The target is an OsmC family protein from Desulfatibacillum.

Target sequence: MQEDSQEMTVEVIQVETLVRPGENRRIIAQGRGHEIVMDMKKEMMGDDSGPTPPELLAMALGGCMVNIARIMMEQKGVKLNGLQVGVSGPIDPSKAMGLESSNPTGFVGLAIHVKLDADLPEVERQSFEQELCKRCALCDTIANPAPLDIQFGWNS

Starting minibinder sequence: GVENAKEKIDASIEFLGKLEGVENEEALKRFYSSLQLEGLSIEELEEIYEHASEKAEELKESGESPNEELVAKALAEAAKEELEKKKQ

Structure prediction before any mutation:
Amino acid sequence: MQEDSQEMTVEVIQVETLVRPGENRRIIAQGRGHEIVMDMKKEMMGDDSGPTPPELLAMALGGCMVNIARIMMEQKGVKLNGLQVGVSGPIDPSKAMGLESSNPTGFVGLAIHVKLDADLPEVERQSFEQELCKRCALCDTIANPAPLDIQFGWNS
Amino acid sequence: GVENAKEKIDASIEFLGKLEGVENEEALKRFYSSLQLEGLSIEELEEIYEHASEKAEELKESGESPNEELVAKALAEAAKEELEKKKQ
Repeated sequence: MQEDSQEMTVEVIQVETLVRPGENRRIIAQGRGHEIVMDMKKEMMGDDSGPTPPELLAMALGGCMVNIARIMMEQKGVKLNGLQVGVSGPIDPSKAMGLESSNPTGFVGLAIHVKLDADLPEVERQSFEQELCKRCALCDTIANPAPLDIQFGWNS
Repeated sequence: GVENAKEKIDASIEFLGKLEGVENEEALKRFYSSLQLEGLSIEELEEIYEHASEKAEELKESGESPNEELVAKALAEAAKEELEKKKQ
């Protein structure tokens, strides 16, 4: 009996969400009993009552980086005195709105800026940075795009 | 209400005026009609038509923001068309 078949007992966590329209331009997203409200900016005729879908993607990416960095510092026994992750990138709404554009529909790119304040020795910092980028699940999902299976149903 | 819509309109005119596709009047009219105008009352639409028309005239007279003028005119036309639809 191979060790690989026994290692197949590692549990794969299922992520499930349901997303529906709310009032005006709001979007109500739910999963595991939690709720997030998204909206459109005022310049897109929304009420700006929550993050836009692209902003929520950026927030999720930053949150993943925060989570992994904290875990890695704990594993090294290093006190983390400060941590900030900024995520930004240009996105042109033209094509989504049905307007012509030379830009793509999605993000042109994403920039992630990580600011760390920890007593990690300088010689270990480059290795830490490289490992953090490899261990971030959402960085991996975006950089090595997961396949999309999109299915449609009509007439309620 | 109407004051909130006017604030959003002013912000959208400035923003949409920066886009490459701003000269596509029909797409701009569809954006405004489909997202905001369809659910408004006749009174609300009249306020928006007046606001967008005044903005378009201000931008025309200044001459500084021709793309924003195009957006404001498209909005005024969308509001006018929606008014005509509701008054039938």

All structures here are computed models, and every binding outcome is a prediction drawn from them rather than a measurement.

## Trial 1: K8E/I9L/L35Q

With K8E/I9L/L35Q, predicted binding is far weaker than for the starting design. Binder Lys8, on helix 1, originally lies against target Lys42, Met45 and Gly46 and forms a salt bridge with Asp47, which glutamate would probably repel. Binder Ile9 only grazes target Met45, while Leu35, on helix 2, hydrogen-bonds through its backbone to target Arg25. The variant has no reliable pose, and the start remains the working design.

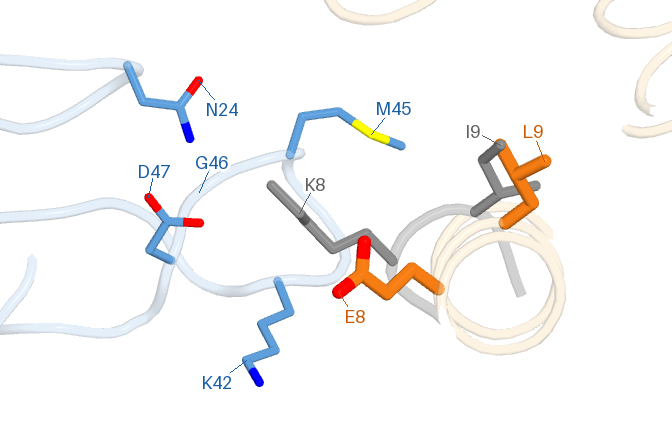
K8E and I9L near target Lys42, Met45 and Asp47, with old side chains gray, new ones orange and target residues blue. In every panel, a dashed line is a polar contact in that particular model; the text follows the consensus of the predictions, so the two can differ.

## Trial 2: K8L/S34Q

K8L/S34Q is strongly disfavored by the calculation and is dropped. Leucine could preserve some of binder Lys8's packing, but cannot pair with target Asp47. Since binder Ser34 has no stable contact to lose, position 8 is the likelier cause, though the new complex is too uncertain to confirm this.

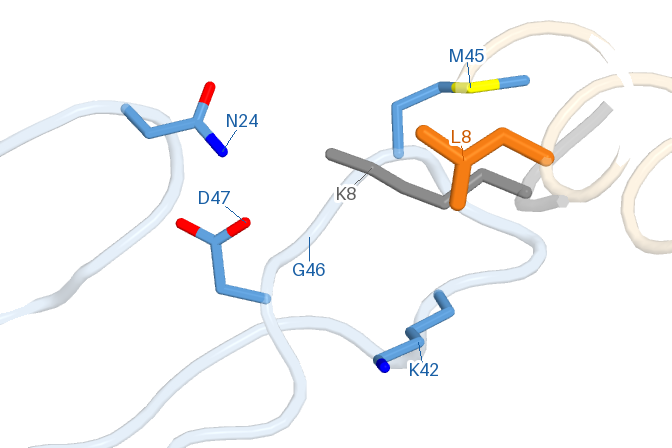
K8L beside target Lys42, Met45, Gly46 and Asp47.

## Trial 3: E7D/S12G/L16I

E7D/S12G/L16I leaves predicted binding about the same, so the working design stands. On binder helix 1, the shorter Asp7 loses the salt bridge to target Lys42, Gly12 retains little of serine's contact with target Glu43, and Ile16 rests on target Met97 as leucine did. Neither the salt bridge nor the serine appears essential.

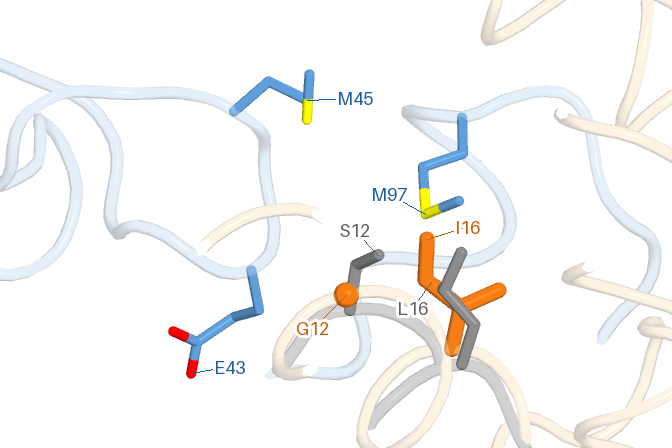
L16I and S12G with target Glu43, Met45 and Met97.

## Trial 4: G21E/F31Y/L35M

G21E/F31Y/L35M gives a poorer predicted binder and is not kept. Binder Phe31, on helix 2, sits against target Met44 and Met97, a nonpolar patch that may not suit tyrosine's hydroxyl. Binder Gly21 is a loop residue skimming target Leu99 and Glu100, and Leu35 supplies the backbone bond to target Arg25. Without a dependable pose, the three effects cannot be separated.

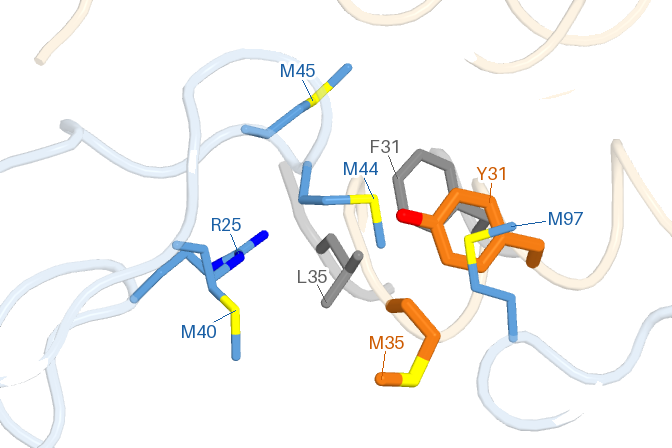
F31Y and L35M among target Arg25, Met40, Met44, Met45 and Met97.

## Trial 5: K8R/L28F

The K8R/L28F variant is predicted to bind much more weakly and is set aside. Arginine keeps binder Lys8's charge, but its broad, flat tip may fit poorly between target Met45 and Asp47. Phenylalanine adds bulk where binder Leu28, on helix 2, meets target Leu99. Either could disturb the fit, and the model settles on no clear arrangement.

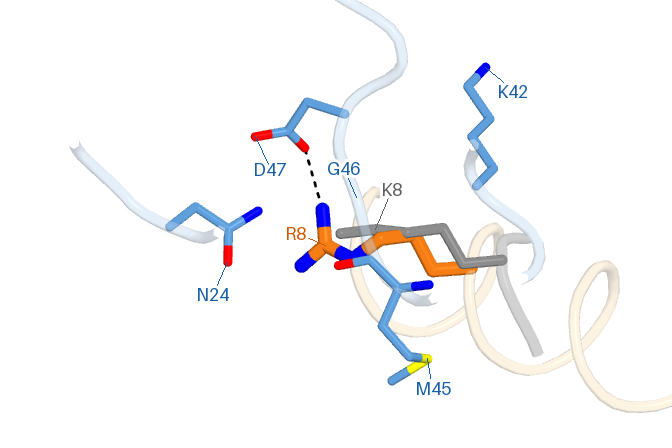
K8R near target Lys42, Met45, Gly46 and Asp47.

## Trial 6: F31W/Q36L

F31W/Q36L is favored by the calculation and becomes the working design. Binder Trp31 covers target Met44 and Met97, as phenylalanine did, with a larger ring system. Binder Leu36 replaces a polar amide with hydrocarbon against target Met45. Nearby, binder Leu35 gains packing on that methionine, while Lys8 loses its packing on target Gly46. Fuller nonpolar coverage of the methionines plausibly explains the gain, though neither substitution is tested alone.

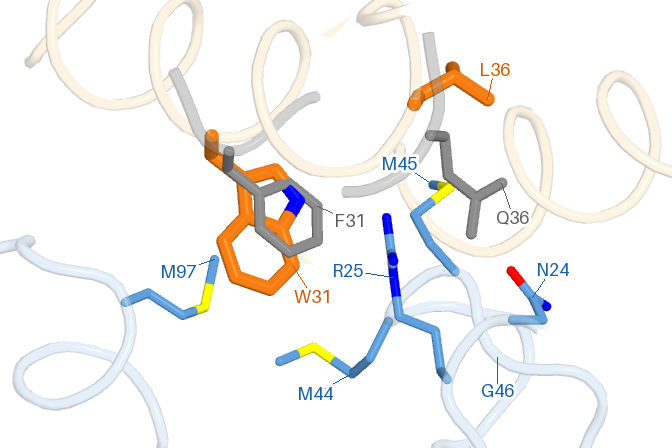
F31W and Q36L with target Met44, Met45 and Met97.

## Trial 7: E7L/K8T

E7L/K8T is far inferior by the score and is discarded. It removes both of helix 1's salt bridges, from binder Glu7 to target Lys42 and from binder Lys8 to target Asp47. Threonine is also too short to reproduce lysine's hydrogen bond to the target Gly46 backbone. No reliable pose emerges, but trial 3 tolerates losing the first bridge, so suspicion falls more on position 8.

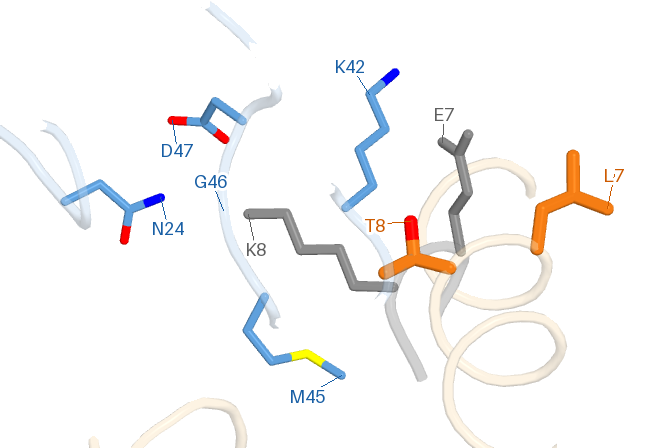
K8T and E7L facing target Lys42, Gly46 and Asp47.

## Trial 8: A11L/G39P

Predicted binding is stronger with A11L/G39P, and both substitutions are carried forward. Binder Ala11, on helix 1, touches only target Glu43, whereas leucine also reaches Lys42. Both target side chains have hydrocarbon stems on which a leucine can rest. Binder position 39 makes no lasting target contact before or after, although proline may contribute by stiffening its loop.

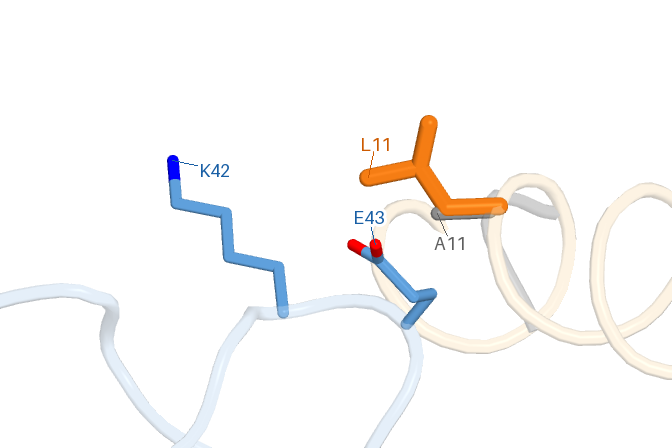
A11L against target Lys42 and Glu43.

## Trial 9: L11R/N24Y

L11R/N24Y makes a much poorer predicted binder, and the working design is retained. Arginine puts a positive charge where binder Leu11 lies across target Lys42 and Glu43. Tyrosine adds a large ring at binder Asn24, a loop residue with no regular target contact. The variant cannot be placed with confidence, so contacts do not reveal which change matters.

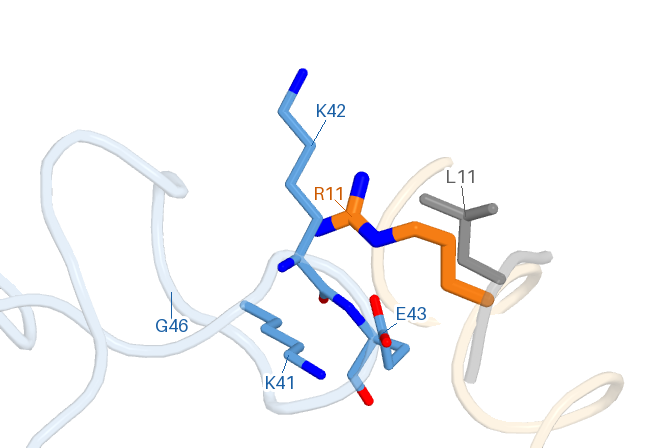
L11R near target Lys41, Lys42 and Glu43, with the variant laid onto the earlier design's pose.

## Trial 10: F15D/S34T/L35Y

The calculation disfavors F15D/S34T/L35Y, which is not adopted. Binder Phe15, on helix 1, spans target Glu43, Met44 and Pro93. Aspartate keeps only the Glu43 contact and brings like charges together, a probable cost. Binder Tyr35 still lies against target Arg25 and Met45 but loses the backbone hydrogen bond to Arg25, and Thr34 loses serine's faint contact with that arginine.

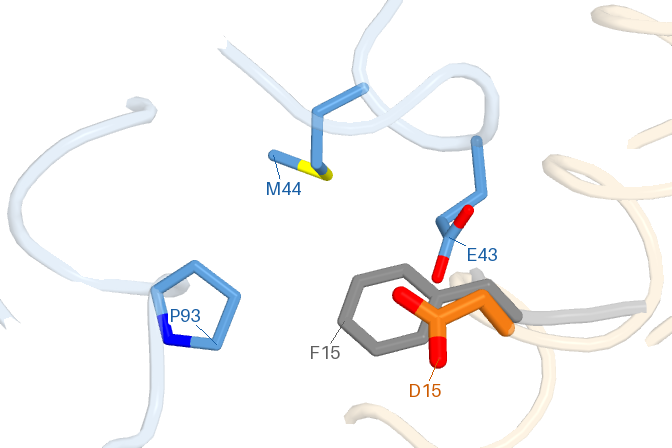
F15D with target Glu43, Met44 and Pro93.

## Trial 11: E7W/L35E

With E7W/L35E, predicted binding is much weaker, and neither substitution is kept. Binder Trp7 leans on target Lys42 in place of the salt bridge. Binder Glu35 keeps the backbone bond to target Arg25 and adds a salt bridge to it, but gives up leucine's packing on Arg25 and Met45. The new ion pair may be a poor exchange for that nonpolar contact, though the tryptophan could also be responsible.

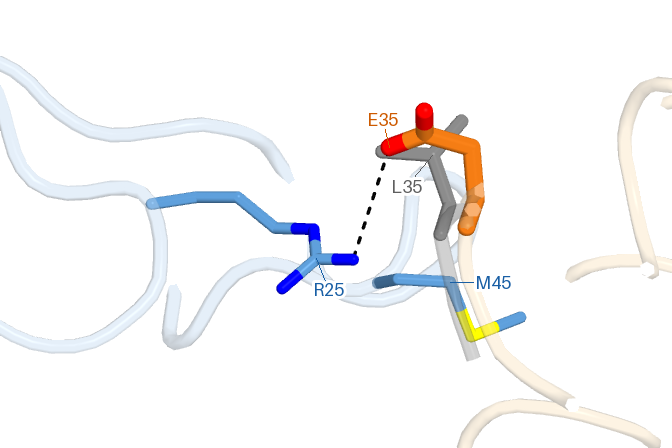
L35E beside target Arg25 and Met45.

## Trial 12: L11R/S34D

L11R/S34D is about level with the working design by the score and does not replace it. Binder Arg11 preserves packing on target Lys42 and Glu43, presumably through its long stem, despite the like charge of Lys42. Binder Asp34 has no settled contact, and Leu35 stops packing on target Arg25. Arginine can therefore be accommodated at position 11, which points toward N24Y, or the combination, as the problem in trial 9.

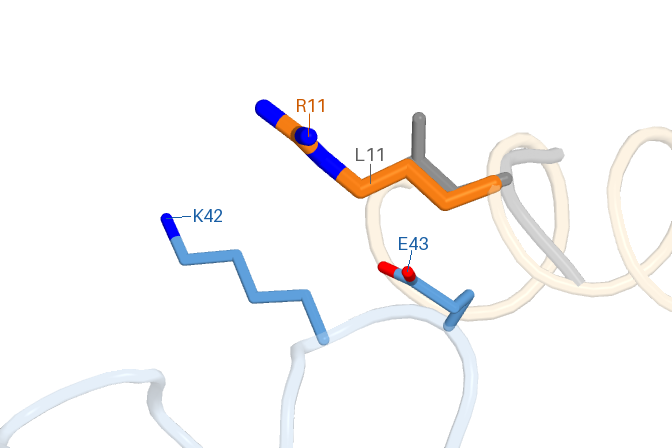
L11R alongside target Lys42 and Glu43.

## Trial 13: L16V/N24D

The L16V/N24D variant is predicted to bind more tightly and becomes the working design. The smaller binder Val16 only brushes target Met97, and Asp24 comes just within reach of target Leu99. Elsewhere, binder Ser12 gains a hydrogen bond to the target Glu43 backbone, while Trp31 loses packing on target Met45. The substituted residues' own contacts do not explain the gain; a small shift in how the binder sits might.

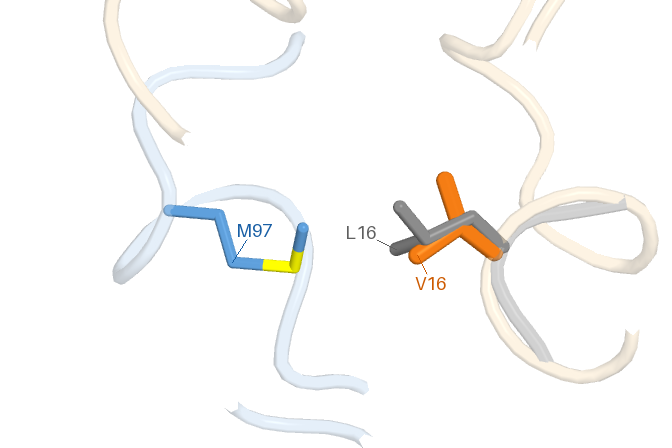
L16V next to target Met97.

## Trial 14: L11P/F15L

L11P/F15L is inferior by the score and is left behind. Binder Pro11 touches target Glu43 but no longer Lys42, and proline may also distort helix 1. Binder Leu15 keeps target Glu43 and Met44 but falls short of Pro93. As in trial 10, a smaller residue at position 15 accompanies a loss, suggesting that the ring's reach matters.

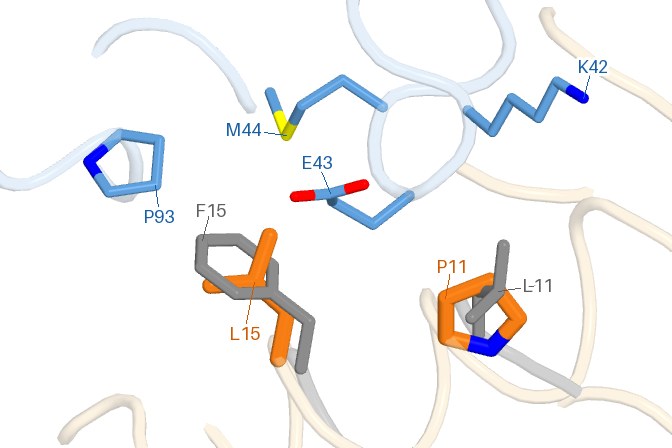
F15L and L11P with target Lys42, Glu43, Met44 and Pro93.

## Trial 15: E7K/S34P

The calculation strongly disfavors E7K/S34P, so the working design stays. Lysine at binder position 7 would face target Lys42 with a like charge where glutamate formed a salt bridge. Binder Ser34 has only marginal contact with target Arg25, but proline could bend helix 2 just before Leu35's backbone bond. Both explanations are tentative, since the pose is unresolved.

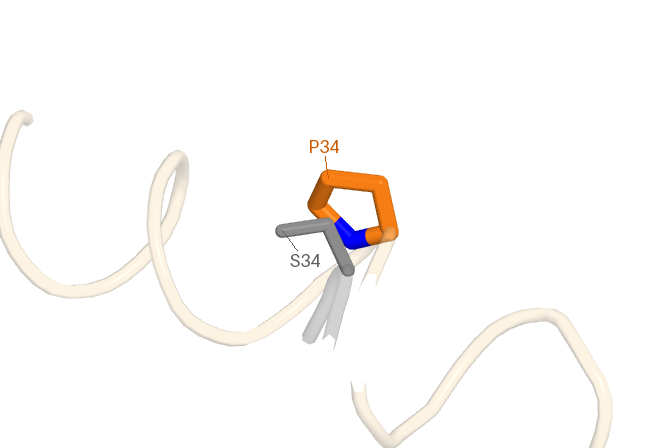
S34P, with no target residue close enough to be drawn.

## Trial 16: L19H/D24E

Predicted binding is far weaker with L19H/D24E, and the pair is dropped. Binder Leu19, in the loop after helix 1, nestles against target Pro93 and Met97, a nonpolar surface likely to suit histidine less well. D24E lengthens a binder side chain that scarcely reaches target Leu99. The model offers no trustworthy new contacts to distinguish the two effects.

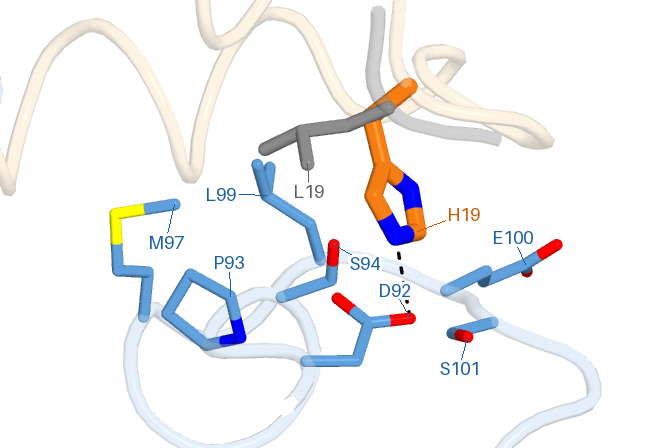
L19H near target Pro93, Ser94, Met97 and Leu99.

## Trial 17: N4D/L35M/E54K

N4D/L35M/E54K yields a better predicted binder, and all three substitutions enter the working design. Binder Met35 keeps leucine's backbone bond to target Arg25 and its packing on Arg25 and Met45, while extending to Met40. That reach is the likeliest benefit, since binder Asp4 turns a slight contact with target Asp47 into a like-charge encounter, and position 54, on helix 3, stays off the interface. L35M also appears in the disfavored trial 4, so the accompanying changes or the background evidently matter.

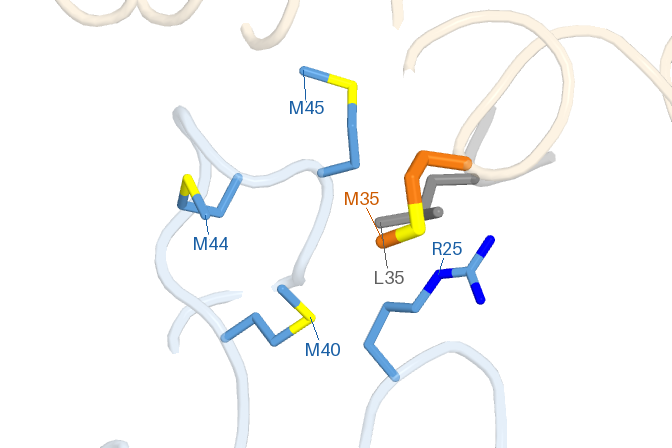
L35M among target Arg25, Met40, Met44 and Met45.

## Trial 18: L11A/W31Y

L11A/W31Y is predicted to bind more weakly and is not kept. Binder Ala11 retains target Glu43 but loses Lys42, and Tyr31 retains target Met97 but loses Met44. Binder Val16 gains packing on target Met97, apparently too little to compensate. The result is consistent with trials 6 and 8, where larger side chains at these positions accompany gains.

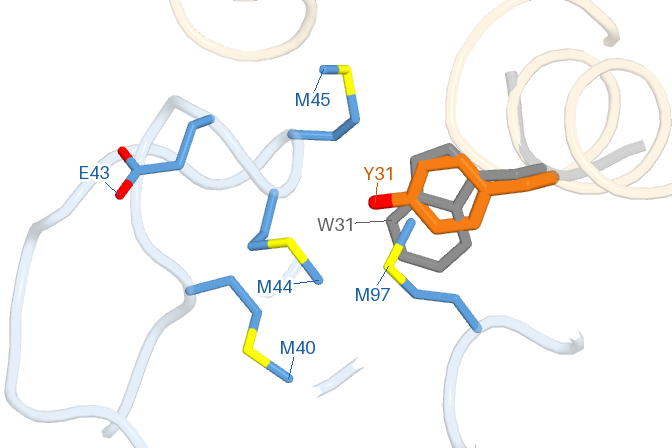
W31Y with target Met44, Met45 and Met97.

## The final design and the target's preferences

The best design comes from trial 17 and carries N4D/A11L/L16V/N24D/F31W/L35M/Q36L/G39P/E54K. Its predicted binding is far stronger than the start's, and its interface is modeled with confidence.

Final sequence: GVEDAKEKIDLSIEFVGKLEGVEDEEALKRWYSSMLLEPLSIEELEEIYEHASKKAEELKESGESPNEELVAKALAEAAKEELEKKKQ

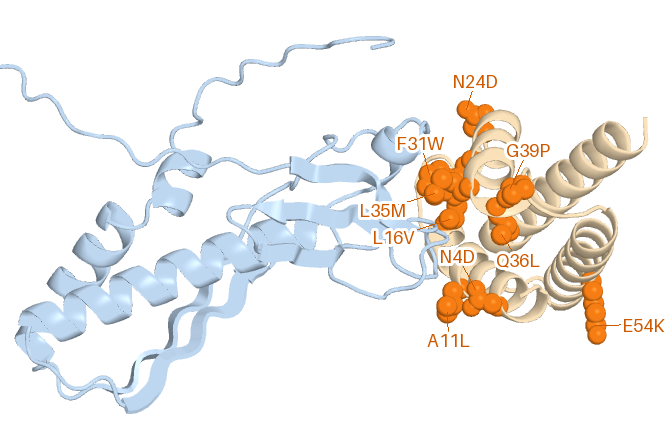
The final complex, with the target pale blue, the binder pale orange and side chains that differ from the start as orange spheres.

The predictions favor nonpolar coverage of the target's loop methionines, Met40, Met44 and Met45, and of its helical Pro93 and Met97. On the binder, that means phenylalanine at 15, tryptophan at 31, methionine at 35 and leucines at 19 and 36, with Leu28 against target Leu99. Binder position 11 suits a side chain long enough to span target Lys42 and Glu43, while position 16 can be as small as valine.

Among polar contacts, the predictions most consistently favor binder Lys8, paired with target Asp47; every variant replacing it fares far worse, even with arginine. Binder position 7 does best with an acidic residue, although its salt bridge appears dispensable. The final model also has hydrogen bonds from the backbone of binder residues 34 and 35 to target Arg25, and from binder Glu20 to target Ser102, the latter untested by substitution.

The calculations argue against smaller residues at binder position 15, tyrosine at 31, polar replacements at 19 or 35, and proline within the contacting helices. Every trial combines substitutions, so these preferences are inferences, firmest where several variants agree.